# Fitting a nanobody to a helical face of an RCK domain

A histidine projects from the middle of a helical patch on the target, an RCK N-terminal domain-containing protein from Chloroflexota. Leucines and phenylalanines lie around it, with charged residues at the edges. The binder is a nanobody, and each chain is numbered sequentially, without an antibody numbering scheme. All structures and binding outcomes here are computed, not measured.

Target sequence: MRILIFGSYNIKLFSHVFDFDDHDVFLLLSKDEKSRYNNLIEKCESNFFNFSNFSDIDFSEFDKFDLFIVSSGNDSVNSLFIHRLDQIYPDHRKIVFIKDSQFAELQRDFGFNVVSSDEILRENIIDILGGLIDE

Starting nanobody: QVQLVESGGGLVQPGGSLRLSCAASGSTFSSLFLGWYRQAPGEQRESVASMTVDGTTNYADSVKGRFTISRDNAKNTVALQMNSLKPEDTAVYYCHAFDLGSEKAAQYWGQGTQVTVSS

A model of the two together, with the target as the first chain:
Amino acid sequence: MRILIFGSYNIKLFSHVFDFDDHDVFLLLSKDEKSRYNNLIEKCESNFFNFSNFSDIDFSEFDKFDLFIVSSGNDSVNSLFIHRLDQIYPDHRKIVFIKDSQFAELQRDFGFNVVSSDEILRENIIDILGGLIDE
Amino acid sequence: QVQLVESGGGLVQPGGSLRLSCAASGSTFSSLFLGWYRQAPGEQRESVASMTVDGTTNYADSVKGRFTISRDNAKNTVALQMNSLKPEDTAVYYCHAFDLGSEKAAQYWGQGTQVTVSS
């Protein structure tokens, strides 16, 4: 598959889901992330942007990708990216990571595939801690 | 704190138009993720339209091509232009904002305005 990954949030977890070498992985990272991920940058095609200039991202070249993974670690930036993608490529497969559980529900209301760390953590706390307290 | 006040609801015939307006006060309007929701009696609240901080819009399939969300940052208002109204659009319409500009994310709801589409 041809996969675009926007941002580095959870990027090591993605390598446990699929082997980056079995796909054409393209990394779109902020300039601040450049030094942190040198090994991945050497193995994957990559480009860099500045958060203050989100409009500098050229979405017109993204038609070739089969899957978009939107995971910058910033809910506002991720919502901008996924909504821009959907406007241009409504039928392309895409997933977004939204930390805040209420904001994640809002994004799902508009049909996006959303993973929320706050939802997952809350469920685990209820299951594990709630069971211990109820003893 | 953000306060939201809707206006522009009313009774309209099928095929007619209404424009809802929502005035926001209290917070930095330009940092808000804005939306309109609706709820018919006995139904769950459903999304209608949304707008990101940079003006990118999204619509529920049931209203695409008929409804238009817009924002006016100078007046701190968000509007919903509703055209070609149908009886199934009858609902209480709620203005909604999610404040993405603070460390503590918060959402706000208006009181709602009734839209009735009936012959």
């Amino acid at each position: 598959m041809r996969i675009l990954i926007f941002g580095s949030y959870n990027i090591k977890l993605f390598s446990h889901v699929f082997d980056f070498d079995d796909h054409d992985v393209f990394l779109l990272l902020s300039k601040d992330e450049k030094s942190r991920y040198n090994n991945l940058i050497e193995k994957c095609e990559s480009n860099f942007f500045n958060f203050s200039n989100f409009s500098d991202i050229d979405f017109s070249e993204f038609d070739k990708f089969d899957l978009f993974i939107v995971s910058s670690g910033n809910d506002s930036v991720n919502s901008l990216f996924i909504h821009r993608l959907d406007q241009i490529y409504p039928d392309h497969r895409k997933i977004v990571f939204i930390k805040d559980s209420q904001f994640a529900e809002l994004q799902r209301d508009f049909g996006f595939n959303v993973v929320s760390s706050d939802e997952i953590l809350r469920e685990n706390i209820i299951d594990i801690l709630g069971g211990l307290i109820d003893e | 704190q953000v306060q939201l006040v809707e206006s522009g609801g009313g009774l309209v015939q099928p095929g007619g138009s209404l424009r809802l307006s929502c005035a926001a006060s209290g917070s930095t309007f330009s940092s808000l993720f804005l939306g309109w929701y609706r709820q018919a009696p006995g139904e769950q609240r459903e999304s209608v339209a949304s707008m990101t901080v940079d003006g990118t819009t999204n619509y529920a399939d049931s209203v695409k091509g008929r409804f238009t969300i817009s924002r006016d940052n100078a007046k701190n208002t968000v509007a919903l232009q509703m055209n070609s109204l149908k009886p199934e659009d009858t609902a209480v319409y709620y203005c909604h904002a999610f404040d993405l500009g603070s460390e503590k994310a918060a959402q706000y709801w208006g009181q709602g305005t009734q839209v009735t589409v009936s012959s």

That histidine, target His83, initially meets binder Phe33 in CDR1 and Thr52 and Thr56 in CDR2. CDR3 covers target Phe103 and Leu106, while the binder's framework residues Tyr37 and Ser47 hydrogen-bond to target Asp109. Every substitution is in the binder, and each variant is compared with its parent, the best design up to that point.

## CDR2 and CDR3 across the helices

What does T56N+F98Y+Q107W do, with one substitution in CDR2 and two in CDR3?

Result: The variant is a poorer predicted binder and is set aside. In the parent, Thr56 rests against target His83 and Gln87 and hydrogen-bonds to Arg84. Binder Phe98 covers target Gln102, Phe103 and Leu106, while binder Gln107 only grazes that patch. The variant cannot be placed reliably, so its contacts are unknown and the effects of the new amide, hydroxyl and indole cannot be separated.

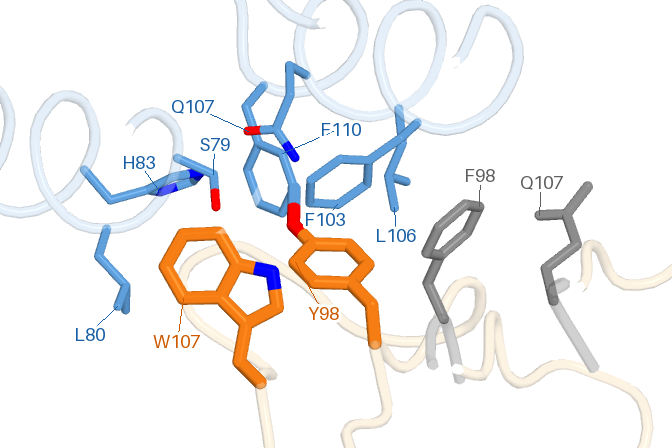
F98Y and Q107W near target Phe103, Leu106 and Phe110, with old side chains in gray, new ones in orange and target residues in blue. Each close-up shows one of several predicted models, with close polar atoms joined by dashes; some don't hold up in repeat predictions, and the text doesn't count them.

How does T56I+N58K, wholly within CDR2, compare?

Result: Predicted affinity is higher, and this variant becomes the parent. Ile56 gives up threonine's hydrogen bond but lies against target His83, Arg84 and Gln87. Where Asn58 met only target Phe110, Lys58 also reaches His83 and Phe112 and forms a salt bridge with Asp86. Lysine plausibly suits this spot because its hydrocarbon stem can cross aromatic rings while its charged tip reaches the acid, although the gain belongs to the pair of substitutions.

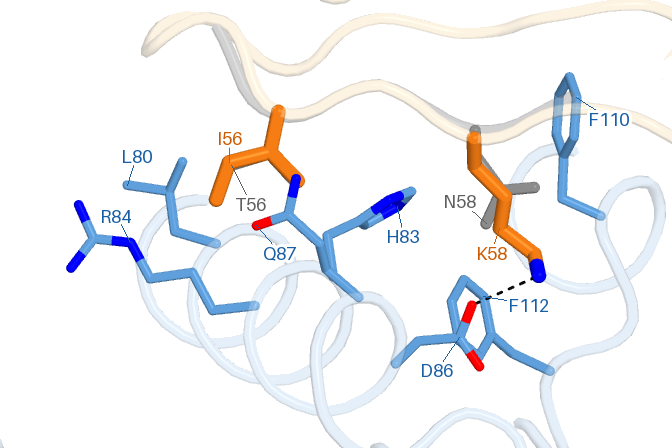
T56I and N58K beside target His83, Arg84, Asp86, Phe110 and Phe112.

What follows from T52Q, earlier in the same loop?

Result: The variant is predicted to bind far more weakly, so Thr52 stays. That compact side chain sits against target Leu80 and His83, and no dependable binding arrangement emerges with glutamine. A longer, flexible chain ending in an amide may fit poorly there.

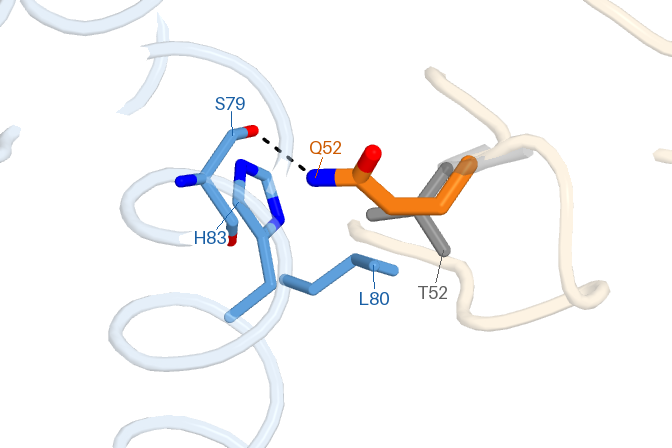
T52Q near target Ser79, Leu80 and His83.

## The rings around target Phe103

What happens with F98R in CDR3?

Result: It is predicted to diminish binding greatly, and the parent is retained. Phe98 lies on target Gln102, Phe103 and Leu106, whereas the arginine variant has no trustworthy placement. A likely cost is putting a charge on a largely nonpolar patch.

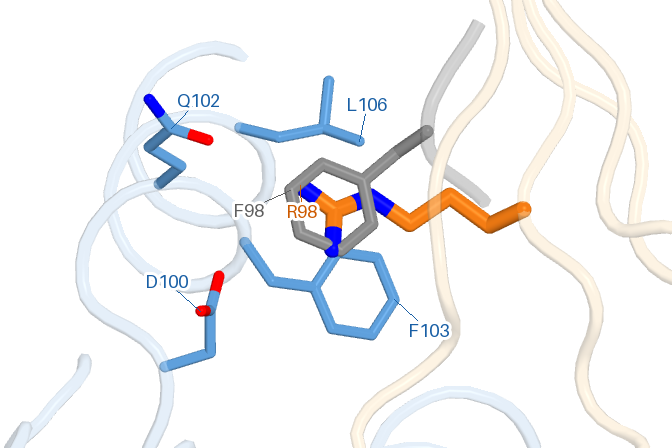
F98R beside target Gln102, Phe103 and Leu106.

How does F33Q in CDR1 fare?

Result: This is a much poorer predicted binder and is dropped. Phe33 spans target His83 and Phe103, linking the two helices of the site. The contacts of Gln33 cannot be established, but a polar amide probably cannot replace that broad ring surface.

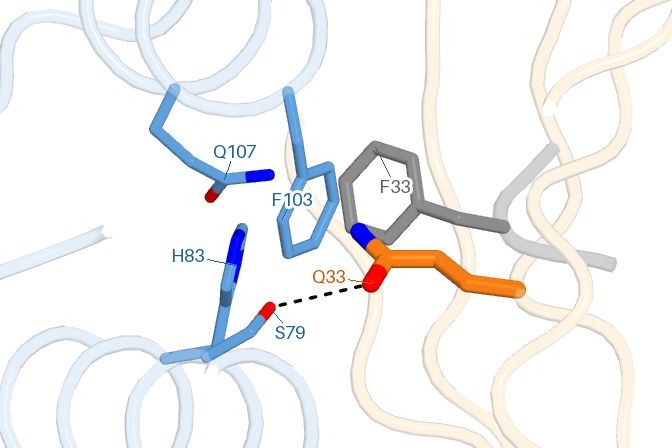
F33Q near target Ser79, His83 and Phe103.

What about F98L, which puts an aliphatic side chain in CDR3?

Result: Predicted affinity is far lower, and Phe98 is kept. The leucine variant yields no reliable complex to compare with the ring's contacts at target Gln102, Phe103 and Leu106. Taken with the arginine result, this suggests that the position needs the size or flat shape of a ring as well as hydrophobicity.

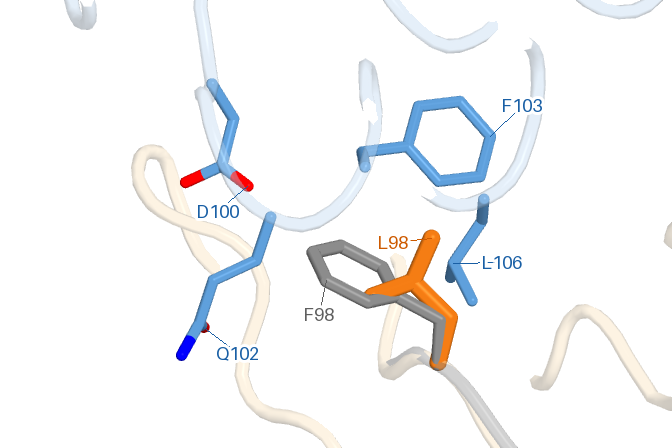
F98L overlaid on the parent's pose, near target Gln102, Phe103 and Leu106.

## The edges and centre of the patch

What is the effect of K58H+L100I+A105E, across CDR2 and CDR3?

Result: The variant is far inferior by the score and is discarded. It removes the lysine that pairs with target Asp86 and changes the branching of binder Leu100, which touches target Phe103. It also puts an acid at binder position 105, close to target Asp100. Lost attraction, altered packing and charge repulsion are all possible, but the modelled placement is too uncertain to distinguish them.

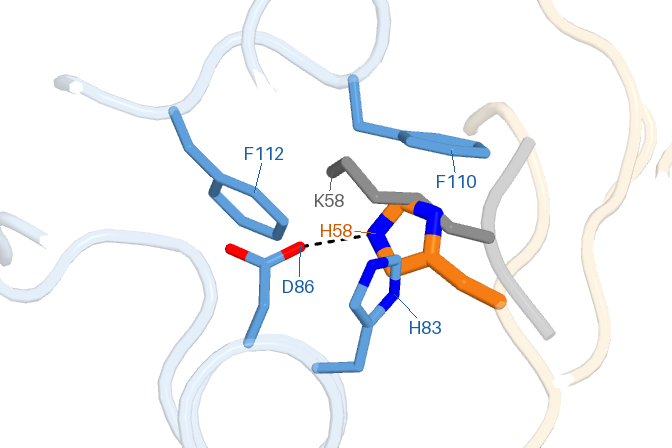
K58H near target His83, Asp86, Phe110 and Phe112.

How does F33L+D54I, in CDR1 and CDR2, turn out?

Result: It is predicted to bind much more weakly, leaving the parent in place. The substitutions remove both the ring against target His83 and Phe103 and binder Asp54, which touches target Leu80 and forms a salt bridge with Arg84. No convincing complex is found, and either loss could be responsible.

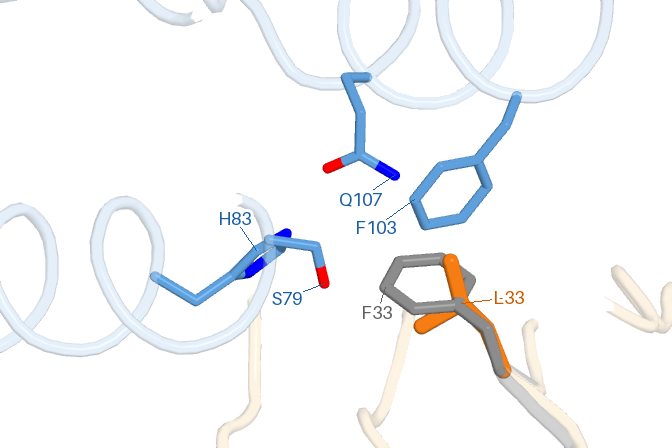
F33L superimposed on the parent's pose beside target His83 and Phe103.

What does S50V+L100M do in CDR2 and CDR3?

Result: Predicted affinity is lower, and neither substitution is kept. Val50 meets target Phe110 as serine did, and Met100 retains target Phe103 while reaching Asp75. Binder Lys58 gains a hydrogen bond to the backbone of target Phe110. However, binder Tyr37 and Ser47 stop packing against target Asp109, and Ser47 loses its hydrogen bond to that residue's backbone. These framework losses may outweigh the additions.

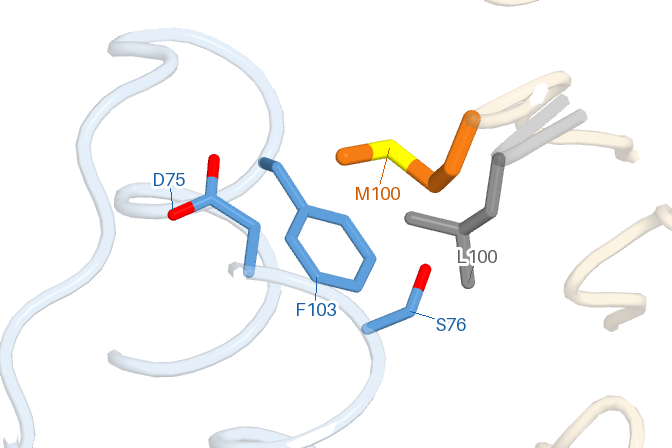
L100M near target Asp75, Ser76 and Phe103.

What happens when F33W enlarges the CDR1 ring?

Result: The variant is inferior by the score, so Phe33 remains. Tryptophan keeps target His83 and Phe103 and adds Ser79 and Leu80. Again binder Lys58 gains a hydrogen bond to the target backbone at Phe110, while binder Ser47 loses its own at Asp109. The larger ring may shift how the nanobody sits, a reminder that wider contact need not mean a better fit.

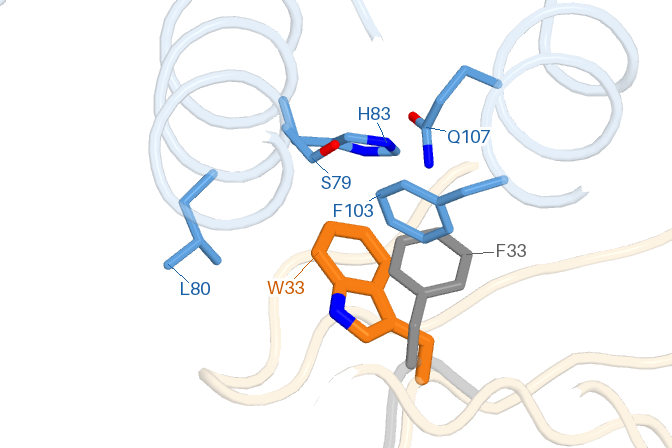
F33W among target Ser79, Leu80, His83 and Phe103.

How does L100Y+A106D+Q107L, all in CDR3, compare?

Result: It is a poorer predicted binder and is not adopted. Tyr100 meets target Ser76 instead of Phe103. Binder Asp106 has no stable contact where alanine brushed target Gln102, and binder Leu107 now rests on that glutamine. Binder Phe98 loses target Gln102 and Leu106, although Phe33 and Tyr37 of the binder pick up the leucine. Disturbing Phe98 may be the cost, but no single substitution can be blamed.

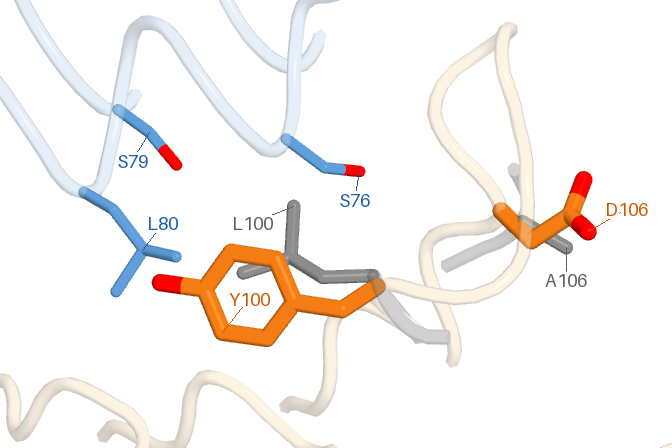
L100Y and A106D, with the parent overlaid on the variant's pose and target Ser76, Ser79 and Leu80 drawn.

## Loop positions facing target Asp86, Arg84 and Phe103

What comes of T52F+K58N+A105K, in CDR2 and CDR3?

Result: The combination is predicted to diminish binding sharply and is dropped. A bulky ring replaces threonine beside target Leu80 and His83, the partner of target Asp86 is removed, and a lysine replaces an alanine that skimmed target Asp100 and Gln102. The new contacts are unresolved. Asn58 was compatible with the starting complex, so that reversion alone may not explain the drop.

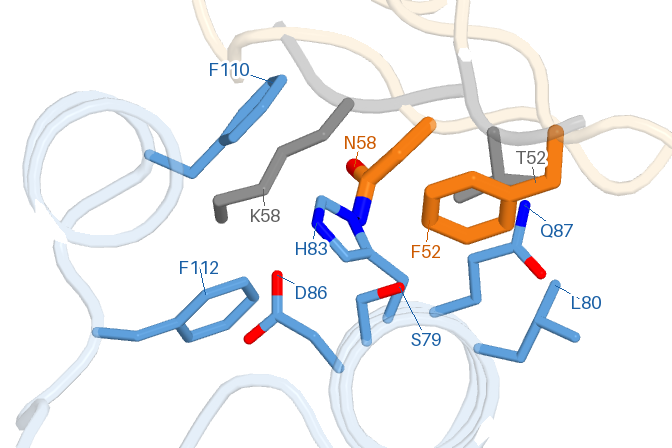
T52F and K58N near target Leu80, His83, Asp86 and Phe110.

What does K58S do on its own in CDR2?

Result: Predicted affinity is much lower, and Lys58 stays. The variant has no well-defined placement, but serine is uncharged and presumably too short to reach target Asp86 and Phe112. This single substitution supports an important role for lysine in this parent.

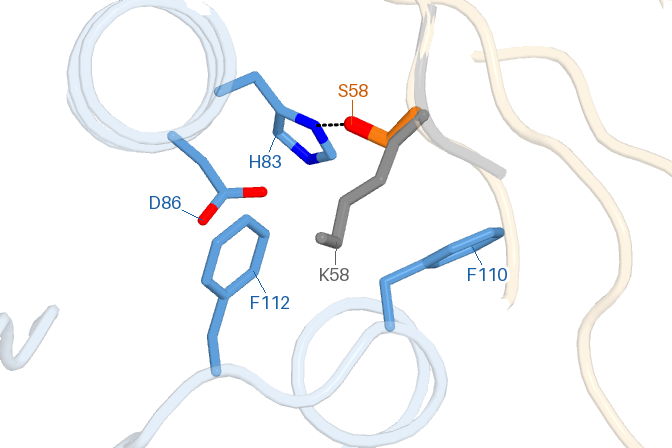
K58S beside target His83, Asp86, Phe110 and Phe112.

How does L100R in CDR3 fare?

Result: The variant is a far poorer predicted binder and is set aside. Leu100 leans on target Phe103, and with arginine the complex is no longer predicted with confidence. Charge may be unwelcome at this nonpolar contact.

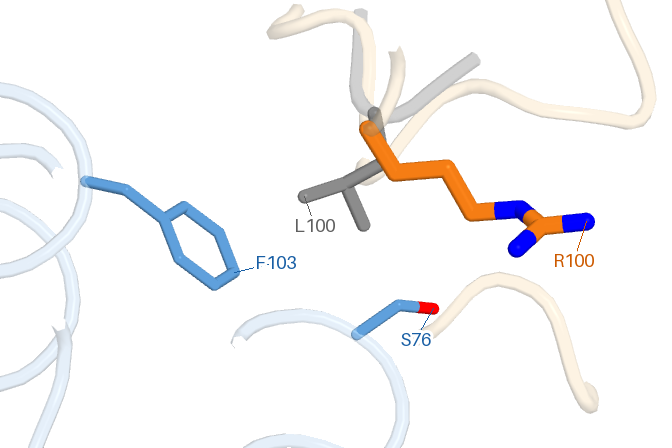
L100R laid over the parent's pose near target Ser76 and Phe103.

What about D54T+F98L, pairing CDR2 with CDR3?

Result: It is predicted to bind far more weakly, so the parent stands. Threonine cannot reproduce the salt bridge to target Arg84, and the ring over target Phe103 and Leu106 is gone. No reliable new contacts can be assigned. Because F98L alone already causes a large drop, this says little about binder position 54.

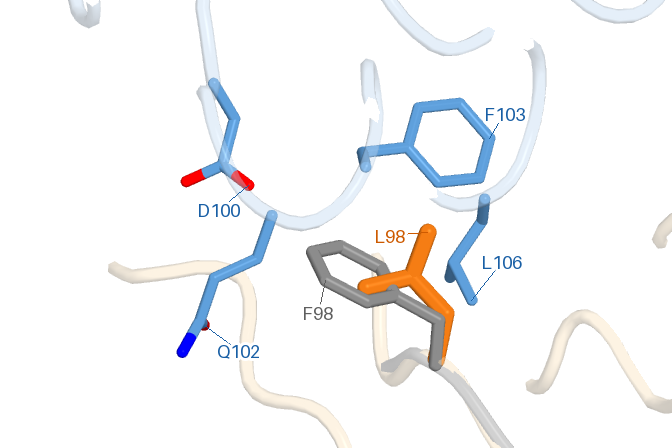
F98L placed on the parent's pose beside target Gln102, Phe103 and Leu106.

## The outer stretch of CDR3

What is the effect of K104P?

Result: The variant is superior by the score and becomes the parent. Neither lysine nor proline holds a lasting contact with the target, but binder Tyr37 regains contact with target Leu106. Proline restricts the backbone and may favor a loop shape suited to the site, although the contacts do not establish this.

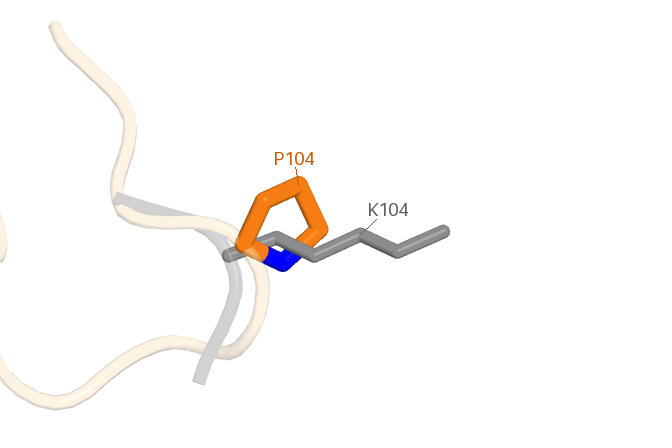
K104P in the binder, with no target residue close enough to draw.

And what does nearby S102G do?

Result: Predicted affinity is essentially unchanged, and the parent keeps Ser102. Neither residue engages the target consistently, which fits a position where losing a small side chain matters little.

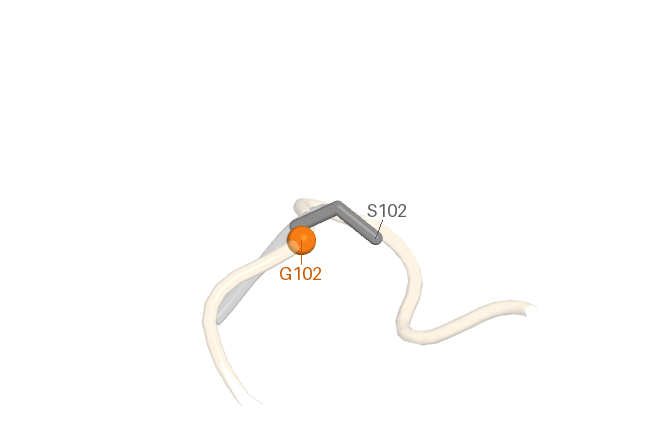
S102G in the binder, with no target residue within drawing range.

## CDR2 beside target His83

How does T52H+I56V+T57A compare?

Result: It is predicted to bind more tightly, and all three substitutions are carried forward. In this parent Thr52 meets only target His83, whereas His52 also touches Leu80 and Ser79 and hydrogen-bonds to the serine. Val56 keeps target His83 and Gln87 and adds Arg84. Position 57 makes no stable contact before or after. Binder Tyr37 loses target Leu106, and binder Leu100 loses target Ser76.

Histidine combines a flat ring with hydrogen bonding, which neither glutamine nor phenylalanine does. That may explain its fit, but its contribution is not isolated.

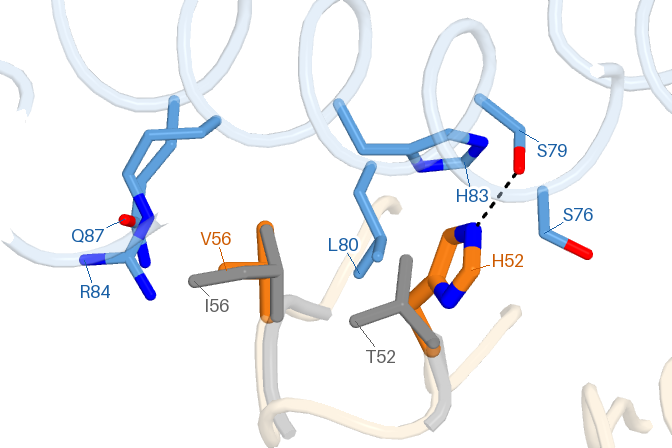
T52H and I56V near target Ser79, Leu80, His83, Arg84 and Gln87.

## The whole interface

The best design overall carries T52H+T56V+T57A+N58K+K104P relative to the start. It is a far better predicted binder than the starting nanobody, and its interface is modelled with moderate confidence.

Final nanobody: QVQLVESGGGLVQPGGSLRLSCAASGSTFSSLFLGWYRQAPGEQRESVASMHVDGVAKYADSVKGRFTISRDNAKNTVALQMNSLKPEDTAVYYCHAFDLGSEPAAQYWGQGTQVTVSS

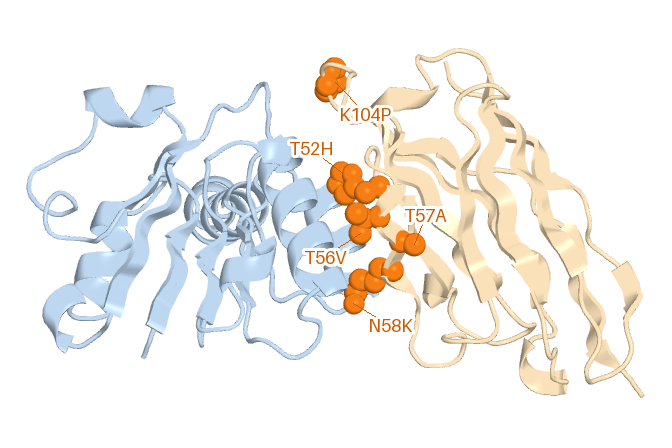
The final complex, with the target in pale blue, the binder in pale orange and side chains that differ from the start as orange spheres.

At the centre, the predictions favor phenylalanine at binder positions 33 and 98, covering target His83, Phe103 and Leu106, with binder Leu100 alongside. In CDR2 they favor a long, positive Lys58 that crosses target Phe110 and Phe112 to reach Asp86. Binder His52 and a branched, nonpolar residue at 56 are supported as parts of combinations. Binder Asp54 keeps its salt bridge to target Arg84, though it is never tested alone. Away from the contact surface, proline is preferred to lysine at binder position 104.

In the binder, the predictions argue against arginine at 98 or 100, glutamine at 33 or 52, leucine at 98, tryptophan at 33 and serine at 58. They also suggest preserving the hold of framework Tyr37 and Ser47 on target Asp109, since both variants seen to loosen it are poorer predicted binders despite gaining contacts elsewhere.